Designing a minibinder for 4'-phosphopantetheinyl transferase

Our target is a 4'-phosphopantetheinyl transferase from Actinomycetes, with this sequence: MQSDAAPAPPAHLVVVPRGPRLAPPAWSALLAGLPSAEQHRLARLQRWEDRQDSALGWHLLRRLAADLGASVRRTPTGRPVADPPLDVSLSHGGGWVTVATHTGGRVGVDVEGPRATTPALARRCLSAGELDWFEDAPDAAGRQERFLRLWTAKEAYLKATGTGLGRDPRTVALDCSATEPRLGGAEGARWGFRSSNPADGVHLTVCWERDP

We start from this minibinder: MRKYEVTLEKRARVRLPGDPEERPVIYSAQAVVDEDGLSEFIERFAKESPASFEDFLFLIDLTVEAVAP

Folding the sequences together gives this model.
């Protein structure tokens, strides 16, 4: 075979809406399919939206992992992992649930709904170049869109790298001129990004490790 | 050889246990491929049918960007 650059395994992404509140028989059936540890975890959530999003996300993750011959569990800190290992990531927000899997490297995903975006919040989260781009938006709605695009990309990257605990998001400096979020230098060669909008005001970014 | 960052996407429906209503699903794959690998990636993705999703309607979207050297 001539090419030693055979394609790296793809990262996969699933995106579904929360949908209407499940009627009791459907909710009970969904719950019954989850491990007892997950049922206990869900019982501590106060809002039905959070319970339904979390149950749906775990359900889908289990189904996708099973297709790849893997089972899923949580680490003691609550992070989902799969055995035999493949990398996985879950997120829900804005009425949407997303699951990512990657057999060829690390993966992270983040989805966020509409939220107030103030100059103070932007200054805490964005690098200088990102802040300039954010402020160049034509109106408040545009600033919110730019913030959420940058924020979901940073969150996805921090999940993928396992460095999200306490890291200053301003140190994850993204190139704002690209169609998709992009890091500079060697990190840009290593990490891919794809952003999308499942609905108005809802932003989703997946970050995956390219061919290591 | 040139490399491309490729996103493939298709749409399906999923039915949850005990729920008579189906939910739309967006299923996608992201990879870096070279020119020789692109058609294989497309063909492989087109045939993927996760056991969790029913194949009611599949539309494949292709997004391609060159990877910076």
């Amino acid at each position: 075979m001539q090419s030693d650059a055979a394609p790296a395994p793809p990262a996969h992404l699933v995106v579904v809406p929360r949908g209407p509140r499940l009627a009791p028989p459907a909710w009970s059936a969904l719950l019954a399919g989850l491990p007892s540890a997950e049922q206990h975890r869900l019982a501590r959530l106060q809002r039905w939206e959070d319970r339904q999003d979390s149950a749906l996300g775990w359900h889908l993750l289990r189904r996708l992992a099973a297709d790849l011959g893997a089972s899923v569990r949580r680490t003691p800190t609550g992070r989902p992992v799969a055995d035999p290992p493949l990398d996985v990531s879950l997120s829900h927000g804005g009425g949407w649930v997303t699951v990512a899997t990657h057999t060829g490297g690390r993966v992270g995903v983040d989805v966020e709904g509409p939220r107030a975006t103030t100059p103070a919040l932007a200054r805490r989260c964005l690098s200088a170049g990102e802040l300039d781009w954010f402020e160049d938006a034509p109106d408040a709605a545009g600033r919110q869109e730019r913030f959420l695009r940058l924020w979901t990309a940073k969150e996805a990257y921090l999940k993928a790298t396992g460095t999200g605990l306490g890291r200053d998001p301003r140190t994850v400096a993204l190139d704002c001129s690209a169609t998709e979020p992009r890091l500079g230098g060697a990190e840009g060669a290593r990490w891919g990004f794809r952003s999308s909008n499942p609905a108005d005001g809802v932003h989703l970014t997946v970050c995956w490790e390219r061919d290591p | 050889m040139r490399k491309y960052e490729v996103t493939l996407e298709k749409r399906a429906r999923v039915r949850l246990p005990g729920d008579p209503e189906e939910r739309p699903v967006i299923y996608s794959a992201q990879a870096v491929v070279d020119e020789d690998g692109l058609s294989e990636f497309i063909e492989r993705f087109a045939k993927e049918s996760p056991a969790s999703f029913e194949d009611f309607l599949f539309l494949i979207d292709l997004t391609v960007e060159a990877v910076a050297p």

All the structures and binding effects here are computed estimates that only experiments could confirm.

The first design changes glutamine 30 to isoleucine and alanine 51 to serine. Gln30, in the binder's second strand, pairs its backbone with the target's Ala11 and touches Val206 and Trp208. Ala51, in a loop, makes a backbone hydrogen bond to the target's Asp67. When you put these edits into the binder, predicted affinity rises. Ile30 keeps the pairing and lies against the target's Arg194 and Trp208, while Ser51 adds a side-chain hydrogen bond to Asp67. Either the greasier contact or the new bond could be responsible. This becomes the parent sequence.

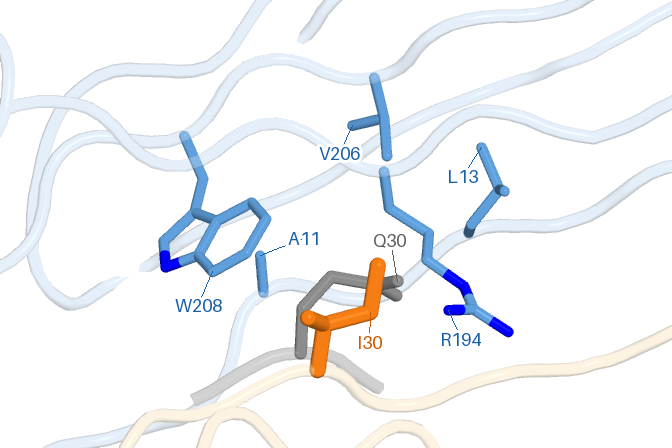
Glutamine 30 to isoleucine, with the old side chain gray, the new one orange, and the target's Ala11, Arg194, Val206 and Trp208 blue. Throughout, dashed lines are the polar contacts of just the one model drawn; some don't hold up in repeat predictions, and the text doesn't count them.

Next come glutamate 5 to aspartate and alanine 68 to proline. Glu5, in the first strand, rests on the target's Trp208 and forms a salt bridge with Arg210; Ala68 has no lasting contact. Engineered into the parent sequence, the pair preserves predicted binding, and we set it aside. The shorter acid keeps both interactions, and Pro68 meets the target's Arg182 to no evident benefit.

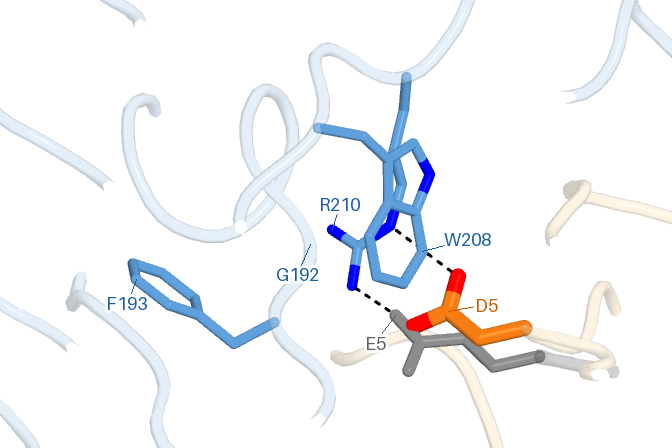
Glutamate 5 to aspartate, beside the target's Trp208 and Arg210.

Now take arginine 23 to tyrosine and serine 51 to valine. Arg23 hydrogen-bonds to the target's backbone at Pro17 and Arg18, and Ser51 holds its Asp67. The modelled complex is greatly destabilized. No reliable pose emerges, so we can only suspect the lost polar groups: valine lacks serine's hydroxyl, and tyrosine is a poor imitation of arginine.

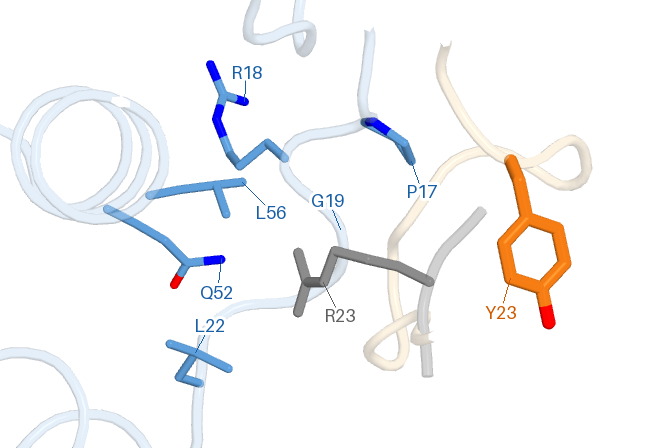
Arginine 23 to tyrosine, overlaid on the earlier pose near the target's Pro17 and Arg18.

Here we combine glutamate 5 to aspartate, isoleucine 26 to valine and serine 52 to valine. Glu5 bridges to the target's Arg210, Ile26 pairs its backbone with Val15, and Ser52 touches Arg63. With these introduced, the predicted complex is tighter. Asp5 and Val26 keep their predecessors' contacts, while Val52 also reaches the target's Leu60. Covering that hydrophobic helix surface is a plausible explanation, though it isn't tested alone. All three edits join the parent sequence.

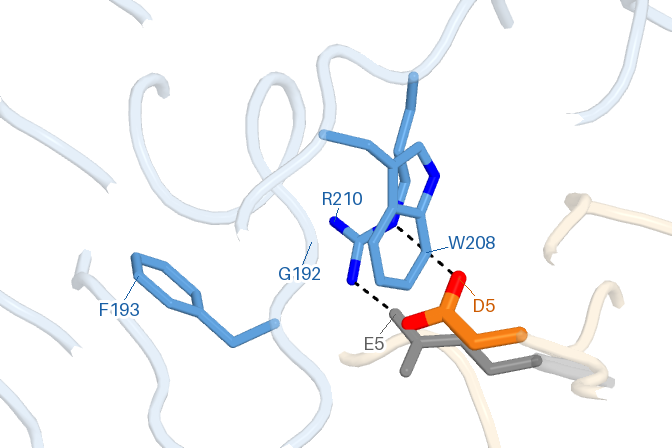
Glutamate 5 to aspartate, with the target's Trp208 and Arg210 nearby.

We move to glycine 18 to phenylalanine and arginine 23 to alanine. Gly18, in a loop, grazes the target's Ala26 and Ala29; Arg23 bonds to its backbone at Arg18 and Pro20. Our calculations indicate that this pair strongly disfavors complex formation. Phe18 finds the target's Ala26, Leu30 and His59, but Ala23 cannot make arginine's bonds, and the binder's Leu16 leaves the target's Leu22 and Leu56. The new ring probably cannot repay those losses.

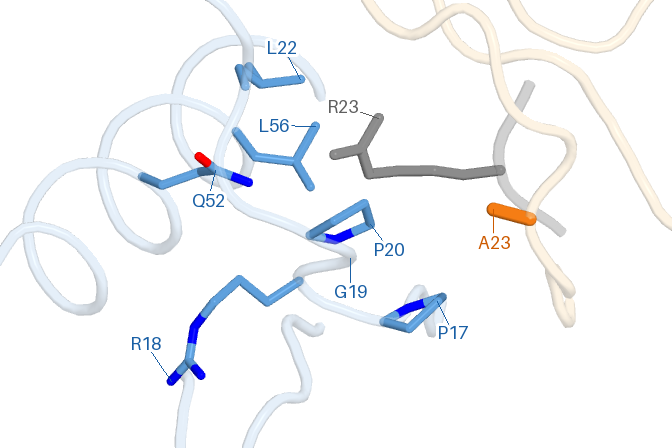
Arginine 23 to alanine, by the target's Pro17, Arg18 and Pro20.

Consider leucine 16 to lysine, proline 17 to valine and valine 52 to isoleucine. On the target, Leu16 covers Leu22 and Leu56, Pro17 sits against Ala29, Leu30 and His59, and Val52 touches Leu60 and Arg63. Put these in, and predicted affinity falls sharply. The binder shifts, and positions 16 and 17 largely disengage, although Ile52 adds the target's Val14 and Leu64. A charge likely suits the leucine patch poorly, and losing proline may loosen the loop.

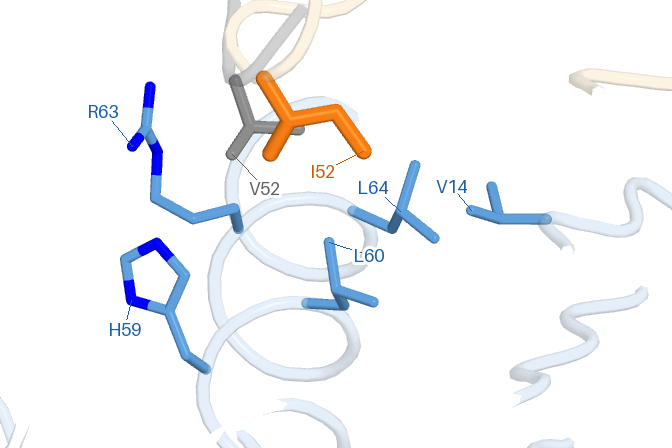
Valine 52 to isoleucine, among the target's Val14, Leu60, Arg63 and Leu64.

Then we try glutamate 40 to arginine and alanine 68 to proline. Glu40, in the binder's helix, makes no persistent contact, and Ala68 just brushes the target's Arg182. In the parent sequence, these edits leave predicted binding about where it was. Arg40 skims the target's Pro7 and Pro68 leans on Arg182, contacts apparently too peripheral to matter.

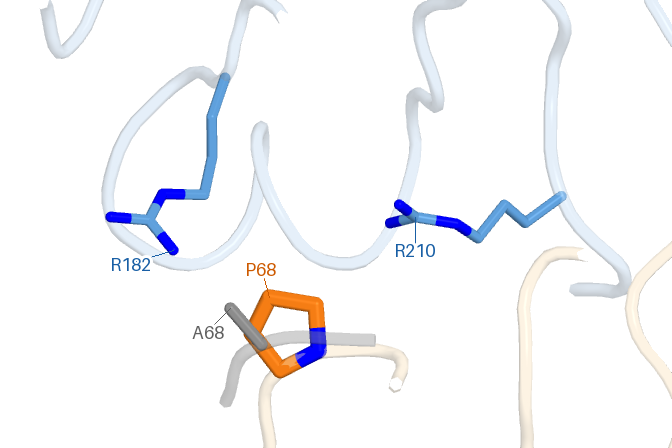
Alanine 68 to proline, near the target's Arg182 and Arg210.

This design has lysine 3 to arginine, tyrosine 27 to phenylalanine and glutamate 40 to arginine. Only Tyr27 is engaged, lying on the target's His12 and Val14 and hydrogen-bonding to His12. The modelled complex is essentially as stable as before. Phe27 keeps the packing without the bond, Arg3 gains a salt bridge to the target's Asp211, and Arg40 stays free. The hydroxyl looks dispensable, unless the new bridge masks its loss.

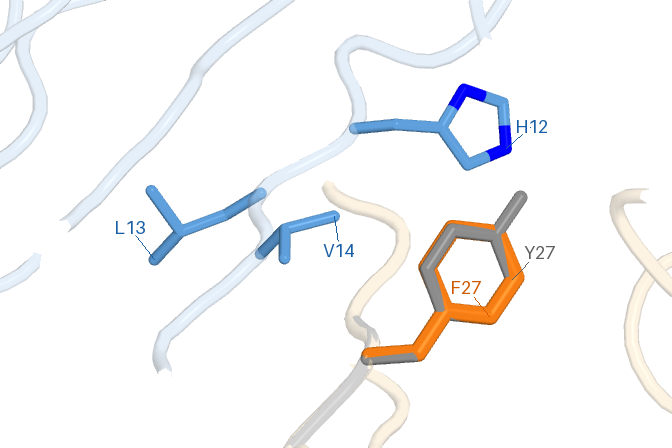
Tyrosine 27 to phenylalanine, against the target's His12 and Val14.

Next are threonine 7 to glutamate and valine 52 to threonine. Thr7, in the first strand, hardly reaches the target's Arg194, while Val52 contacts Leu60 and Arg63. Once they are introduced, the predicted complex is no different. Glu7 forms a salt bridge with Arg194, and the more polar Thr52 gives up Leu60. These may cancel, or both may be minor.

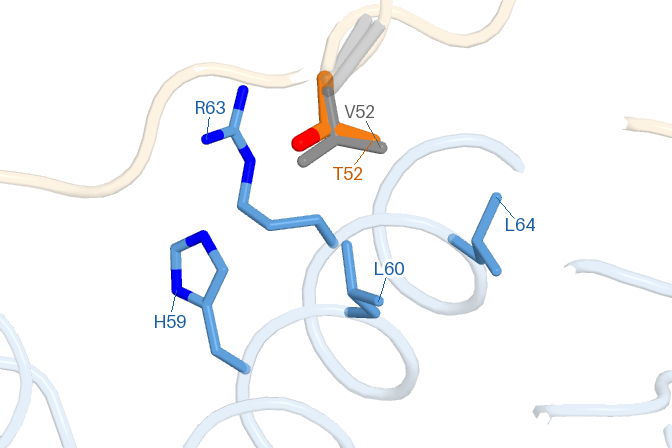
Valine 52 to threonine, facing the target's Leu60 and Arg63.

Now we change aspartate 19 to histidine and serine 28 to tryptophan. Asp19 rests on the target's Leu22 and Ala26, and Ser28 pairs its backbone with Leu13. The calculations say these edits heavily disfavor the complex. Trp28 spreads over the target's Leu13, Arg194, Ser196, Leu204 and Val206, yet His19 loses Ala26, and the binder's Leu16 and Pro17 shed contacts. Extra surface in one place apparently doesn't compensate for an unseated loop.

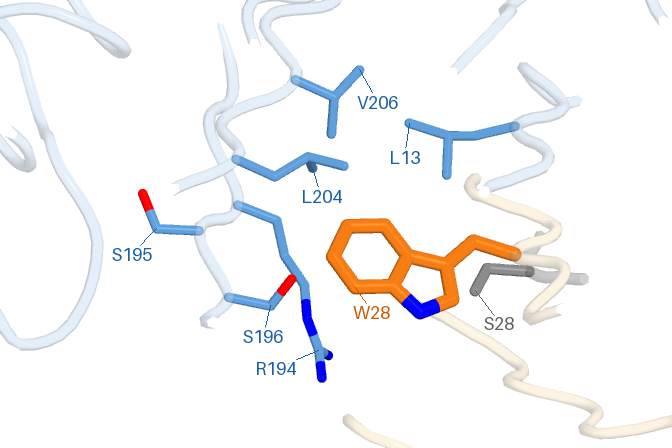
Serine 28 to tryptophan, beside the target's Leu13, Arg194, Leu204 and Val206.

Take serine 28 to leucine, glutamate 48 to methionine and glutamate 65 to tyrosine. Ser28 pairs with the target's Leu13, and Glu48 hydrogen-bonds to His12. Glu65, in the third strand, touches the target's Thr179 and the like-charged Glu180. With these in the binder, predicted affinity drops steeply. Leu28 adds side-chain contact with Leu13, but Met48 loses the bond and Tyr65 only grazes the target's Arg194. The binder's Pro50 and Phe53 also leave the target's Leu64, suggesting a disturbed loop.

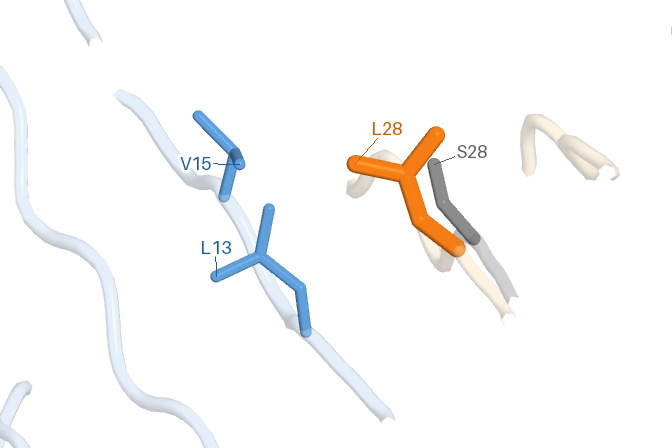
Serine 28 to leucine, near the target's Leu13 and Val15.

We turn to proline 24 to valine and glutamate 65 to leucine. Pro24, in the second strand, lies against the target's Pro17, and Glu65 sits by Thr179 and Glu180. Built into the parent sequence, they loosen predicted binding. Val24 makes only glancing contact, Leu65 moves to the target's Arg194, and the binder's Leu16 and Pro17 lose some grip. Proline's rigidity may help position that neighboring loop.

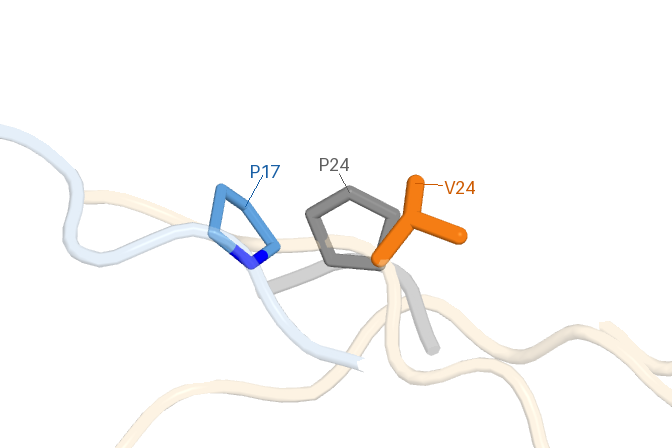
Proline 24 to valine, next to the target's Pro17.

Here the edits are serine 28 to threonine, isoleucine 30 to proline and valine 52 to glutamate. Ser28 and Ile30 pair with the target's Leu13 and Ala11, and Val52 covers Leu60 and Arg63. The modelled complex is destabilized. Thr28 stays paired, and Glu52 trades Leu60 for a salt bridge to Arg63 and a hydrogen bond to His59. Pro30, lacking an amide hydrogen, loses its backbone bond, which makes it a natural suspect.

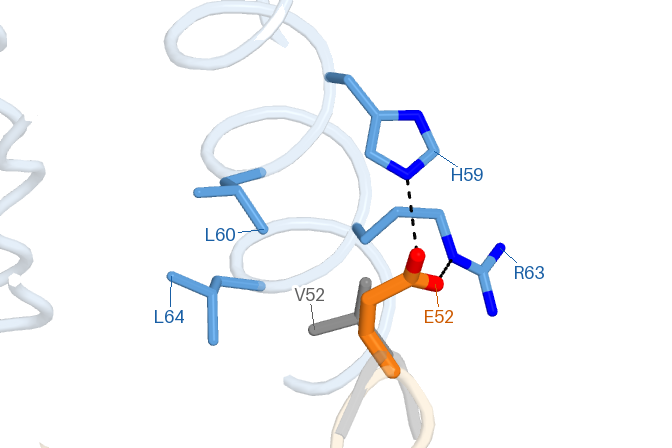
Valine 52 to glutamate, by the target's His59, Leu60 and Arg63.

Now come leucine 16 to aspartate and glutamate 65 to tyrosine. Leu16 lies on the target's Leu22 and Leu56, and Glu65 on Thr179 and Glu180. When these are introduced, the predicted complex is much weaker. The pose moves, Asp16 ends up at the target's Pro20, and Tyr65 has no lasting partner. As with lysine, a charge at 16 seems to forfeit the hydrophobic patch.

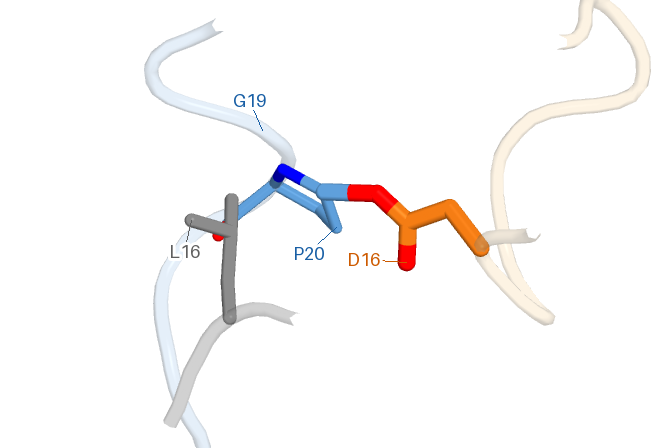
Leucine 16 to aspartate, with the old binder overlaid on the new pose near the target's Gly19 and Pro20.

Next we make valine 25 to methionine and tyrosine 27 to glutamine. Val25 touches the target's Val16, and Tyr27 covers His12 and Val14. By our calculations, complex formation is strongly disfavored. Met25 extends to Val14, but Gln27 scarcely makes contact, and the binder's Val52 and Phe53 lose hydrophobic partners. Since phenylalanine is tolerated at 27, the ring may be what holds this cluster together.

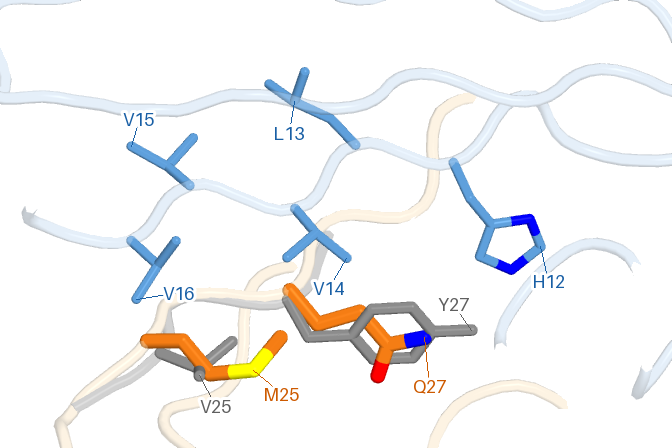
Tyrosine 27 to glutamine and valine 25 to methionine, along the target's His12, Val14 and Val16.

Then there are aspartate 19 to asparagine and phenylalanine 53 to tyrosine. Asp19 contacts the target's Leu22 and Ala26, while Phe53 nestles among Val14, Leu60 and Leu64. Put them into the binder, and predicted affinity falls. Asn19 keeps only a light touch, and Tyr53 disengages, perhaps because its hydroxyl is costly to bury among those nonpolar side chains.

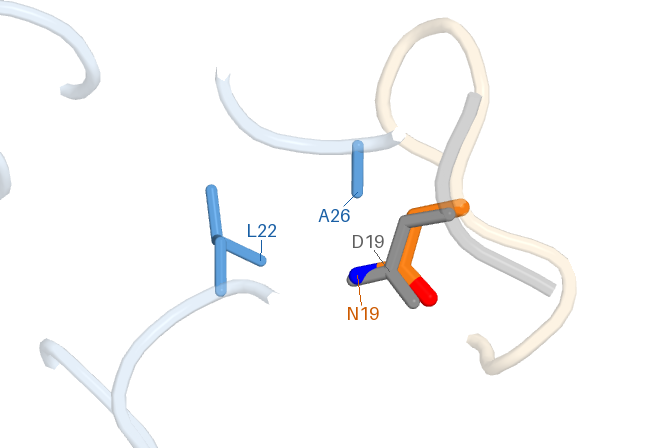
Aspartate 19 to asparagine, near the target's Leu22 and Ala26.

The best design overall is the fourth, carrying Asp5, Val26, Ile30, Ser51 and Val52, and it is predicted to bind far better than the start: MRKYDVTLEKRARVRLPGDPEERPVVYSAIAVVDEDGLSEFIERFAKESPSVFEDFLFLIDLTVEAVAP

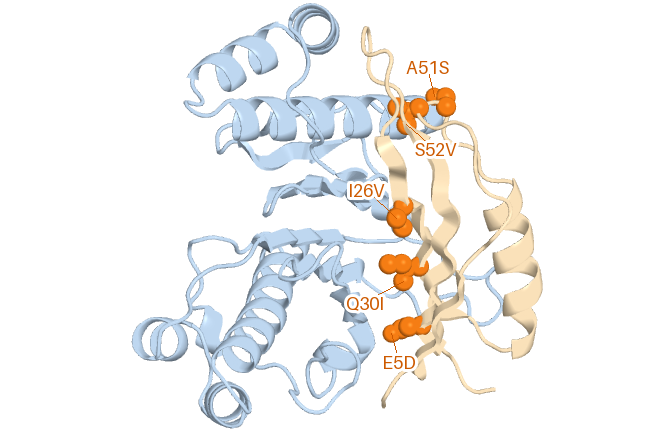
The final complex, with the target pale blue, the binder pale orange, and side chains that differ from the start as orange spheres.

So what does this target want? Remembering that every edit is tested in company, the predictions favor a strand that pairs with the target's Ala11, Leu13 and Val15 through binder positions 30, 28 and 26, with an aromatic ring at 27 and isoleucine at 30. On one side, they favor Leu16 and Pro17 against the target's Leu22, Leu30 and Leu56, supported by the binder's Asp19, Arg23 and Pro24. On the other, they favor a small branched residue at 52 and phenylalanine at 53 against the target's Leu60 and Leu64. The favored polar partners are an acid at 5 for the target's Arg210, Glu48 for His12, and Ser51 for Asp67.

The predictions argue against charge at 16, proline at 30, bulk at 18 or 28, and losing Arg23 or the ring at 27. Added salt bridges at the edges bring no clear computed gain, and new contacts appear not to help when established hydrophobic ones are lost.